Client: The target is a SAM-dependent methyltransferase from Tumebacillus: MSDQHHLELKHVVFVGRSWEDYCQMFNLNEADLQGRNVLDCPGGAASFARTAASKGVEVTATDIAYYFSPDELLAKGLEDLQTVQHITSQREDCIEMRETNPRFASFLEEMTATLHETVADIREQGYGTRYVPGRLPNLPFADGQFDIALSGNLLFIYSQQLGRDFHVEAVRELMRVTREEIRLYPLVSTDGQESPFLQDVLQLAAQEGWAAEKLPATYELMPGYELLRLIRN

The starting nanobody, numbered sequentially along its chain, is: QVQLVESGGGLVQPGGSLRLSCAASGSSFRVNPMGWYRQAPGEQRESVASMTSSGRTKYADSVKGRFTISRDNAKNTVALQMNSLKPEDTAVYYCHASRFFNFEEHHYWGQGTQVTVSS

In silico complex, binder last:
């Protein structure tokens, strides 16, 4: 059976998540990343790699977005943020959330600033080192190139668009490029229910000698979800 | 996956009452708001009433004072009490649930239940 499940840049929301957001999504301690080569896949508009550099942590970000120019990425991100602003200004549940969750009250301004910072860093760095064009499940990296891989807001969340074979192949590719540890967040699809493909990923991990555990995330914009930590035995 | 099932439609005389009910299954505890839309033949689907899990409501001007939405979060149900019905209320009524998640808006719809107001 031919698997046609691919995402293009227009199909995803290109919003800037910060270093703090990553620590919350992936339950990260900065000290545990020191001295490590880290993959951020997909990196999106996040400032994680740039901020990591200022802290002496080596992060490579890869994304299908990085096949596009910085100007195209800025335009995409601003359009998406404008759409999010419109949606959240109209919805009564978002208005309630703004009143009760301080991060929800401020996130648009913060993500807009992050988008500009990330695009500026991409312009400065160019593609090829910190930001590398790449598409799961076929990444342009060597076996075991990274100590740790982080994958957020692609797998499981897009289970309606990306099938079982994609999830298995993508995680297998992350395992190929990663020596020690992989963290995946979140484990639900857009309806907030556990993805049907999580069990396939757990089975793959057992087959390939990776221990698996769920950990709580503390991500303020999406409270109450978990990450999966895979550790090579 | 969220699934919505409506009930309570039917034929009623002008001035009469009906109560629509909608049961959500799957994962509706994260769905917010829930509500009702309606569509008459040849017309666009229009919002009738909605309610958030905290109880905030919104009503179309044409039904305000006549319709009352209620919600039971523990049972994952929403209901629409329709009083003083008029012929212009005739439509297919759809249960609707919405979710803002991961910076996107998601919508779930029931199959619809017919309401006919005729003498």
């Amino acid at each position: 059976m031919s698997d046609q499940h691919h995402l293009e840049l227009k199909h995803v929301v290109f919003v800037g998540r910060s270093w703090e957001d990553y620590c919350q999504m992936f339950n990260l301690n900065e000290a545990d990343l020191q001295g490590r080569n880290v993959l951020d896949c997909p990196g999106g508009a996040a400032s994680f790699a740039r901020t990591a550099a200022s802290k002496g942590v080596e992060v490579t970000a890869t994304d299908i977005a990085y096949y596009f120019s910085p100007d195209e990425l800025l335009a995409k991100g601003l359009e998406d943020l404008q759409t999010v602003q419109h949606i959240t200004s109209q919805r009564e549940d978002c208005i309630e959330m703004r009143e009760t969750n301080p991060r929800f009250a401020s996130f648009l301004e913060e993500m807009t600033a992050t988008l500009h910072e990330t695009v500026a860093d991409i312009r400065e760095q160019g593609y090829g080192t910190r930001y590398v064009p790449g598409r799961l499940p076929n990444l342009p990296f060597a076996d075991g190139q990274f100590d740790i891989a982080l994958s957020g807001n692609l797998l499981f969340i897009y289970s309606q668009q990306l099938g079982r074979d994609f999830h298995v192949e993508a995680v297998r590719e992350l395992m190929r490029v990663t020596r020690e540890e992989i963290r995946l967040y979140p484990l639900v699809s857009t309806d907030g229910q556990e993805s049907p493909f999580l069990q396939d990923v757990l089975q793959l991990a057992a087959q390939e000698g990776w221990a698996a555990e769920k950990l709580p995330a503390t991500y303020e914009l999406m409270p109450g979800y978990e990450l999966l930590r895979l550790i090579r035995n | 996956q969220v699934q919505l099932v409506e009930s309570g439609g039917g034929l009623v005389q002008p001035g009469g009452s009906l109560r629509l009910s909608c049961a959500a299954s799957g994962s509706s505890f994260r769905v917010n708001p829930m509500g009702w839309y309606r569509q008459a033949p040849g017309e666009q689907r229009e919002s009738v009433a909605s309610m958030t899990s905290s109880g905030r409501t919104k009503y179309a001007d044409s039904v305000k004072g006549r319709f009352t939405i209620s919600r039971d979060n523990a049972k994952n149900t929403v209901a629409l009490q329709m009083n003083s019905l008029k012929p212009e209320d005739t439509a297919v009524y759809y249960c609707h649930a919405s979710r803002f998640f991961n910076f996107e808006e998601h919508h779930y719809w029931g199959q619809g239940t017919q309401v006919t107001v005729s003498s």

Consultant: Every structure and binding outcome here comes from computation rather than experiment.

Client: Is predicted binding worse or better with the binder mutations R30K+N32K+E105R?

Consultant: Worse. In CDR1, R30 contacts the target's Y225 and N32 its R91 and D93, whereas neither lysine finds a steady partner. In CDR3, E105R trades a salt bridge with target R91 for one with D93. New hydrogen bonds elsewhere apparently do not compensate, and the starting design remains the current lead.

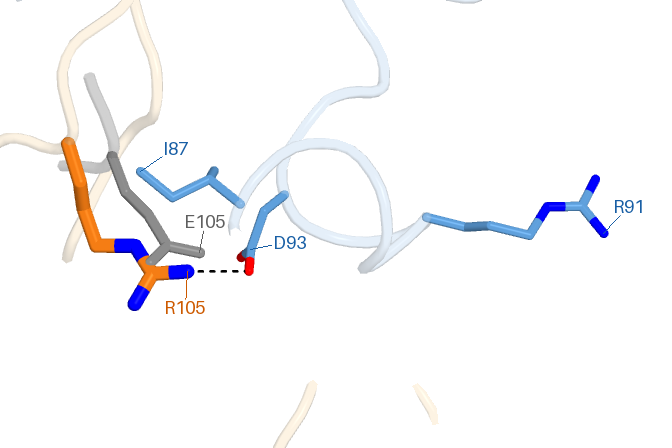
E105R is shown with target I87, R91 and D93, the old side chain in gray, the new in orange and target residues in blue. Throughout, dashed lines are the polar contacts of just the one model drawn; only those that persist from model to model count as bonds in the text.

Client: How does the N32R+R56H+F103M variant stack up against the current lead?

Consultant: Far behind it in predicted binding. R56H removes CDR2's salt bridges to target E96 and E99, and N32R exchanges target R91 and D93 for the backbone of D191. Methionine at CDR3 position 103 keeps most of phenylalanine's hydrophobic partners but misses target L221. Any of these could contribute.

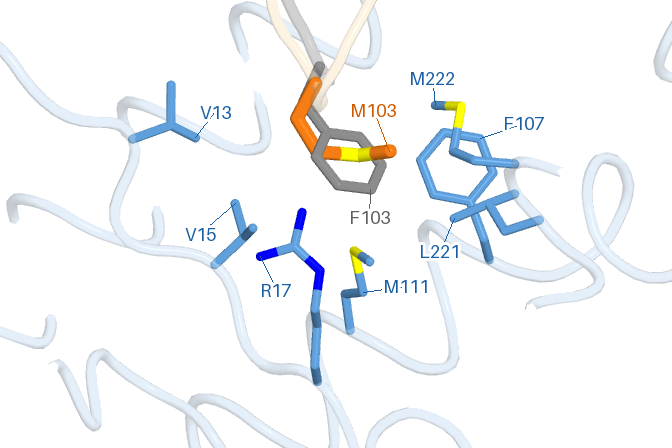
F103M is shown with target V15, F107, M111 and L221.

Client: What is the expected effect of S53R+N102D+H106Y?

Consultant: It is expected to enhance binding. N102D, in CDR3, turns a hydrogen bond with target R17 into a salt bridge while still resting against I157. That charge pairing is the likeliest explanation, since binder position 53 has no steady contact before or after, and Y106 lies against target T190 as histidine does. All three mutations carry forward into the current lead.

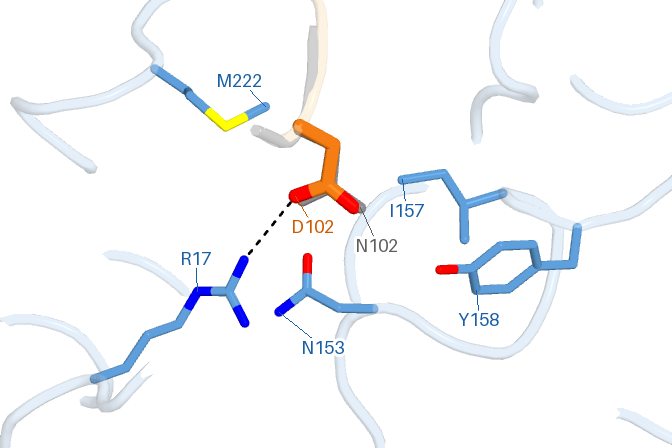
N102D is shown with target R17, N153 and I157.

Client: After N32R+K58E+D102N, does the binder attach better?

Consultant: No, it is predicted to attach less well. D102N reduces the salt bridge with target R17 to a hydrogen bond. K58E loses the bridge to target E92, replacing an attractive charge with a like one, and N32R lets go of target R91 and D93. Poorer charge pairing plausibly explains the decline.

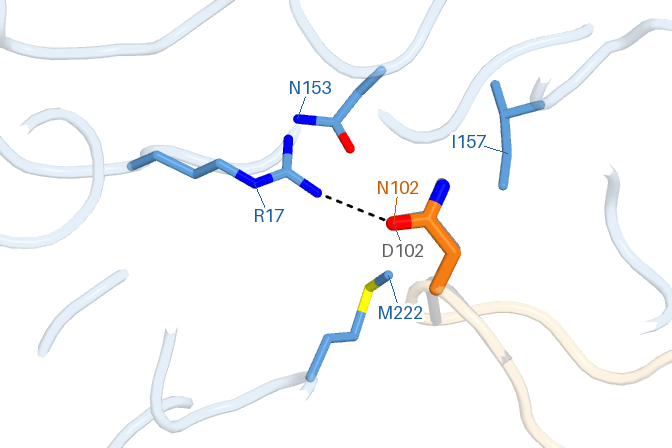
D102N is shown with target R17, I157 and M222.

Client: Is R99T+E105D+Y106F favorable or unfavorable for binding?

Consultant: Neither; it looks neutral in the predictions. These CDR3 replacements preserve much of the chemistry. T99 loses target Y225 but still hydrogen-bonds to the backbone of T190, D105 keeps the salt bridge to target R91, and F106 still lies against target T190. New contacts with target D191 may offset the losses. The current lead stays as it is.

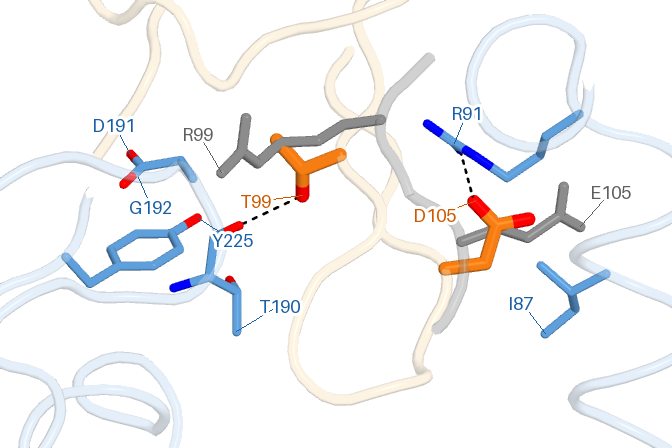
R99T+E105D is shown with target R91, T190, D191 and Y225.

Client: How does F100V+E104Y+Y106Q bind compared with the current lead?

Consultant: Much more weakly, as modelled. The binder's F100, in CDR3, nestles among target I87, T88, R91, C94 and F104, whereas valine reaches only R91. The new Y104 adds contact with target Y158, and Q106 retains target T190, so an underfilled space around position 100 is the leading suspect.

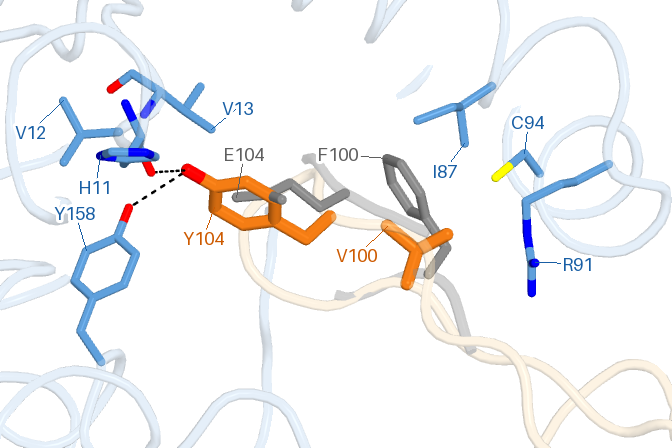
F100V+E104Y is shown with target V13, I87, R91, C94 and Y158.

Client: Is binding worse or better with M34E+T52S+E104Q?

Consultant: Better, by prediction. In CDR3, Q104 stays against target V13 and gains a hydrogen bond to Y158; a neutral amide may suit that partly hydrophobic spot. In CDR2, S52 hydrogen-bonds to target E92 instead of E96, while E34 in CDR1 only grazes target R91. The binder's V2 also picks up target D191, though N32 loses its contacts. No single mutation can be credited, and all three join the current lead.

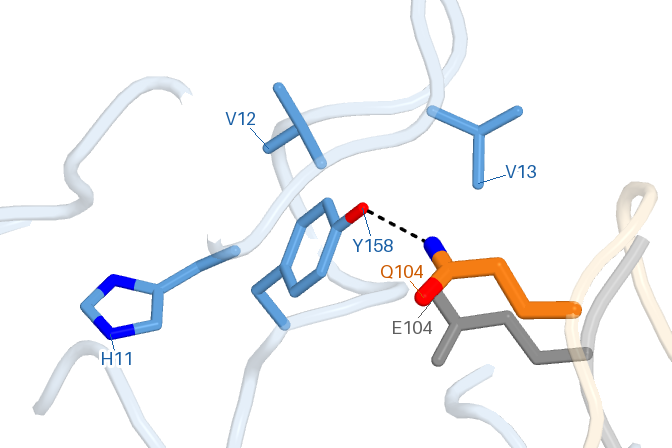
E104Q is shown with target H11, V12, V13 and Y158.

Client: Where does R99S+D102N+Q104E stand against that lead?

Consultant: Behind it on predicted binding. The short S99 gives up arginine's hydrogen bonds to target T190 and Y225. N102 loses the salt bridge to target R17, along with contacts to N153 and M222. E104 keeps the same partners as glutamine, so the contacts point more toward binder positions 99 and 102.

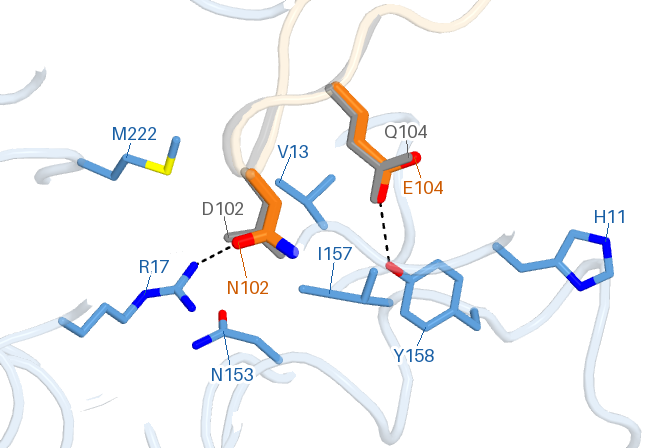
D102N+Q104E is shown with target V13, R17, N153 and Y158.

Client: What effect should I expect from F100I+D102F+Y108E?

Consultant: It is expected to diminish binding greatly. Isoleucine at 100 is hydrophobic but misses target T88 and F104, which the ring reaches. F102 finds new packing on target Y185 and P186 but cannot pair with R17's charge. Y108E, at the end of CDR3, loses its hold on target T190 and D191, perhaps partly because the two acids repel.

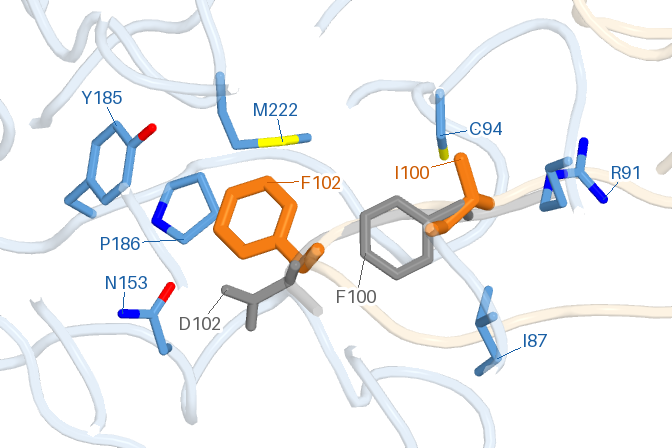
D102F+F100I is shown with target I87, R91, C94, Y185 and P186.

Client: Does the binder attach better after E34Q+R99E+F101A?

Consultant: No, the prediction is that it attaches far less well. F101, in CDR3, spreads across target I157, V188, T190, M222 and Y225, while alanine touches only T190, probably leaving a cavity. R99E drops its hydrogen bonds and places a negative charge near target D191, which may add to the cost. E34Q loses only a glancing contact.

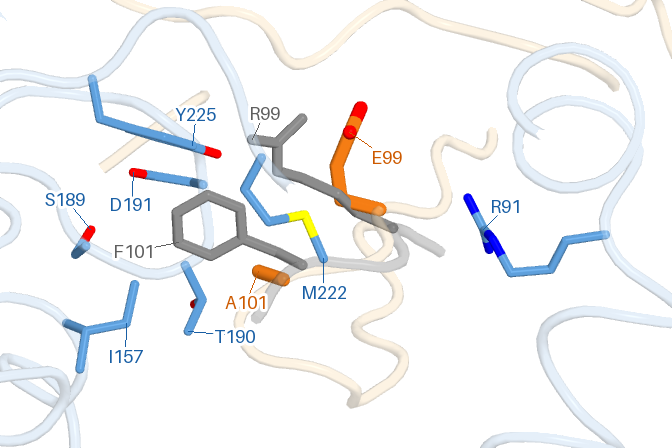
F101A+R99E is shown with target I157, T190, D191, M222 and Y225.

Client: Would you call R53F+S54R+D102E favorable or unfavorable?

Consultant: Unfavorable for predicted binding. In the current lead, R53 forms a salt bridge with target E96. Phenylalanine cannot, although the neighboring R54 gains one with target E99. E102 still pairs with target R17 but loses the hydrogen bond to N153 and the packing on I157 and M222, suggesting that length matters there as well as charge.

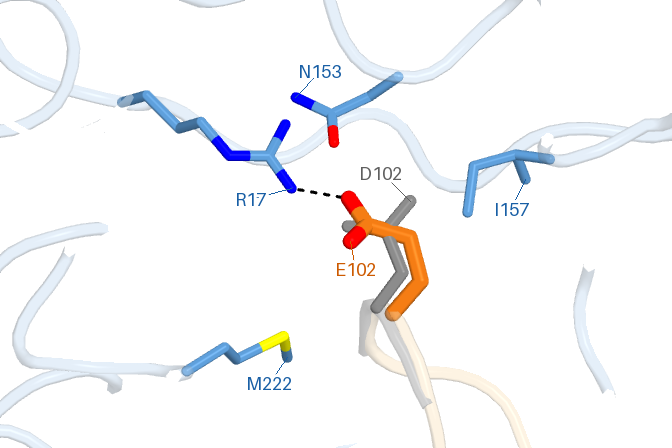
D102E is shown with target R17, N153, I157 and M222.

Client: Describe how R53Y+R56Y+F103L binds relative to the current lead.

Consultant: It is computed to bind more weakly. The tyrosines remove CDR2's salt bridges to target E96 and E92. Leucine at 103 keeps target F107 and M111 and picks up V15, but loses R17 and L221. Both the missing charges and the missing ring could matter.

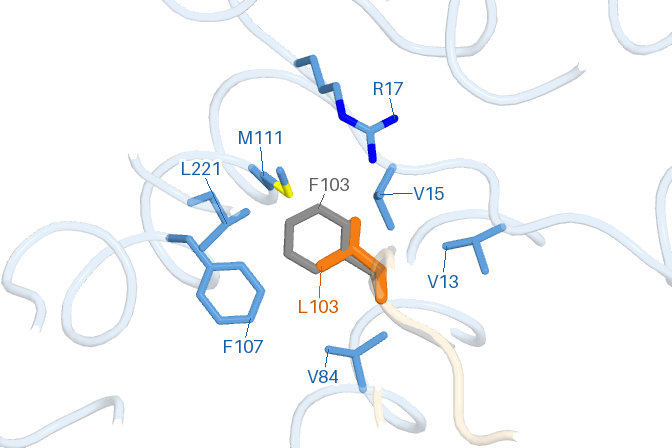
F103L is shown with target V15, R17, F107, M111 and L221.

Client: Does R53S+R99W+Y106H make binding worse or better?

Consultant: Worse, according to the predictions. S53 only brushes the target and has no salt bridge to its E96. W99 keeps the hydrogen bond to target T190's backbone and lies against D191 and G192, but loses the bond to Y225. H106 retains target T190, so the lost polar contacts at 53 and 99 seem the likelier cause.

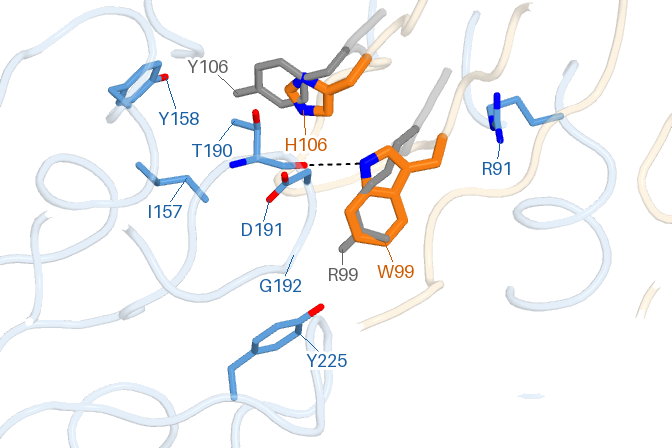
R99W+Y106H is shown with target T190, D191, G192 and Y225.

Client: How does S52T+R99T+F103Y compare with the current lead?

Consultant: Far behind it in predicted binding. The variant cannot be placed reliably on the target, so contacts cannot explain the result. Threonines at 52 and 99 each appear in earlier designs without such a collapse. That casts suspicion on tyrosine's hydroxyl entering the largely hydrophobic site of F103, but this is only an inference.

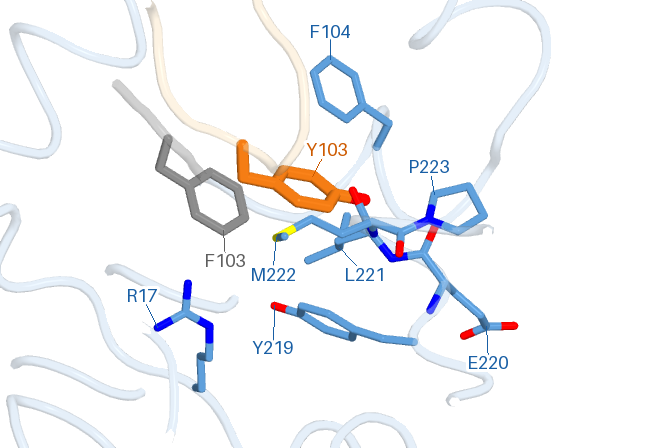
F103Y is shown near target R17, L221 and M222, with the variant laid onto the current lead's pose.

Client: What is F101Y+F103V+Y106Q expected to do?

Consultant: It is expected to diminish binding sharply. The small V103 touches target V15 and M111 but loses R17, F107 and L221. Y101 keeps most of phenylalanine's partners except target V188, and Q106 stays on target T190. The binder's D102 also loses target N153, so the changes on either side may disturb the loop's fit.

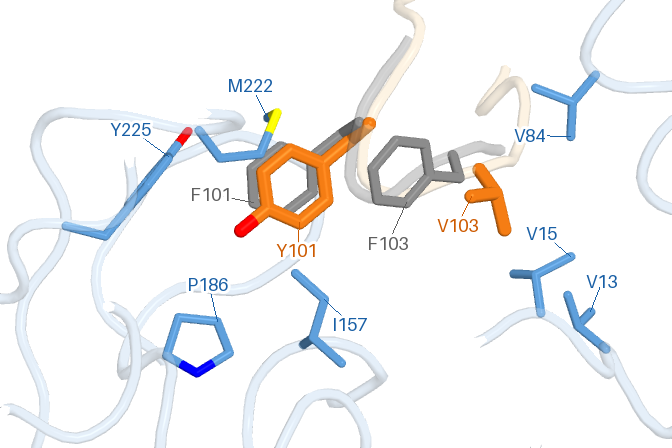
F101Y+F103V is shown with target V15, I157, M222 and Y225.

Client: Which design comes out best overall?

Consultant: The one carrying M34E+T52S+S53R+N102D+E104Q+H106Y. It is predicted to bind far better than the starting nanobody, with a confidently modelled interface. Its sequence is: QVQLVESGGGLVQPGGSLRLSCAASGSSFRVNPEGWYRQAPGEQRESVASMSRSGRTKYADSVKGRFTISRDNAKNTVALQMNSLKPEDTAVYYCHASRFFDFQEYHYWGQGTQVTVSS

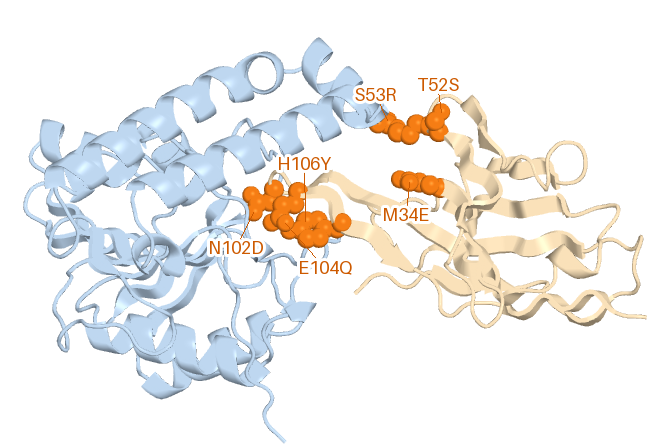
The whole final complex is shown with the target in pale blue, the binder in pale orange and side chains that differ from the start as orange spheres.

Client: What does this target want from a binder?

Consultant: The predictions favor an interface carried by CDR3, with phenylalanines at binder positions 100, 101 and 103. F100 sits against the target's helical residues around I87 and C94, F101 against loop residues including I157 and M222, and F103 against F107, M111 and L221. Between the rings, position 102 appears to need the short, acidic aspartate, which reaches both target R17 and N153.

Around that core, they favor complementary polar groups: the binder's R99 bonding to target T190 and Y225, Q104 to target Y158, an acid at 105 paired with target R91, and Y108 on target T190 and D191. In CDR2, arginines at 53 and 56 and serines at 52 and 54 suit the target's acidic stretch from E92 to E96. There is some latitude, since T99, D105 and F106 are tolerated together.

Because the mutations come in groups, each preference is an inference. Still, the predictions argue against shrinking the three phenylalanines or adding hydroxyls to them, neutralizing or lengthening D102, and stripping positive charge from CDR2.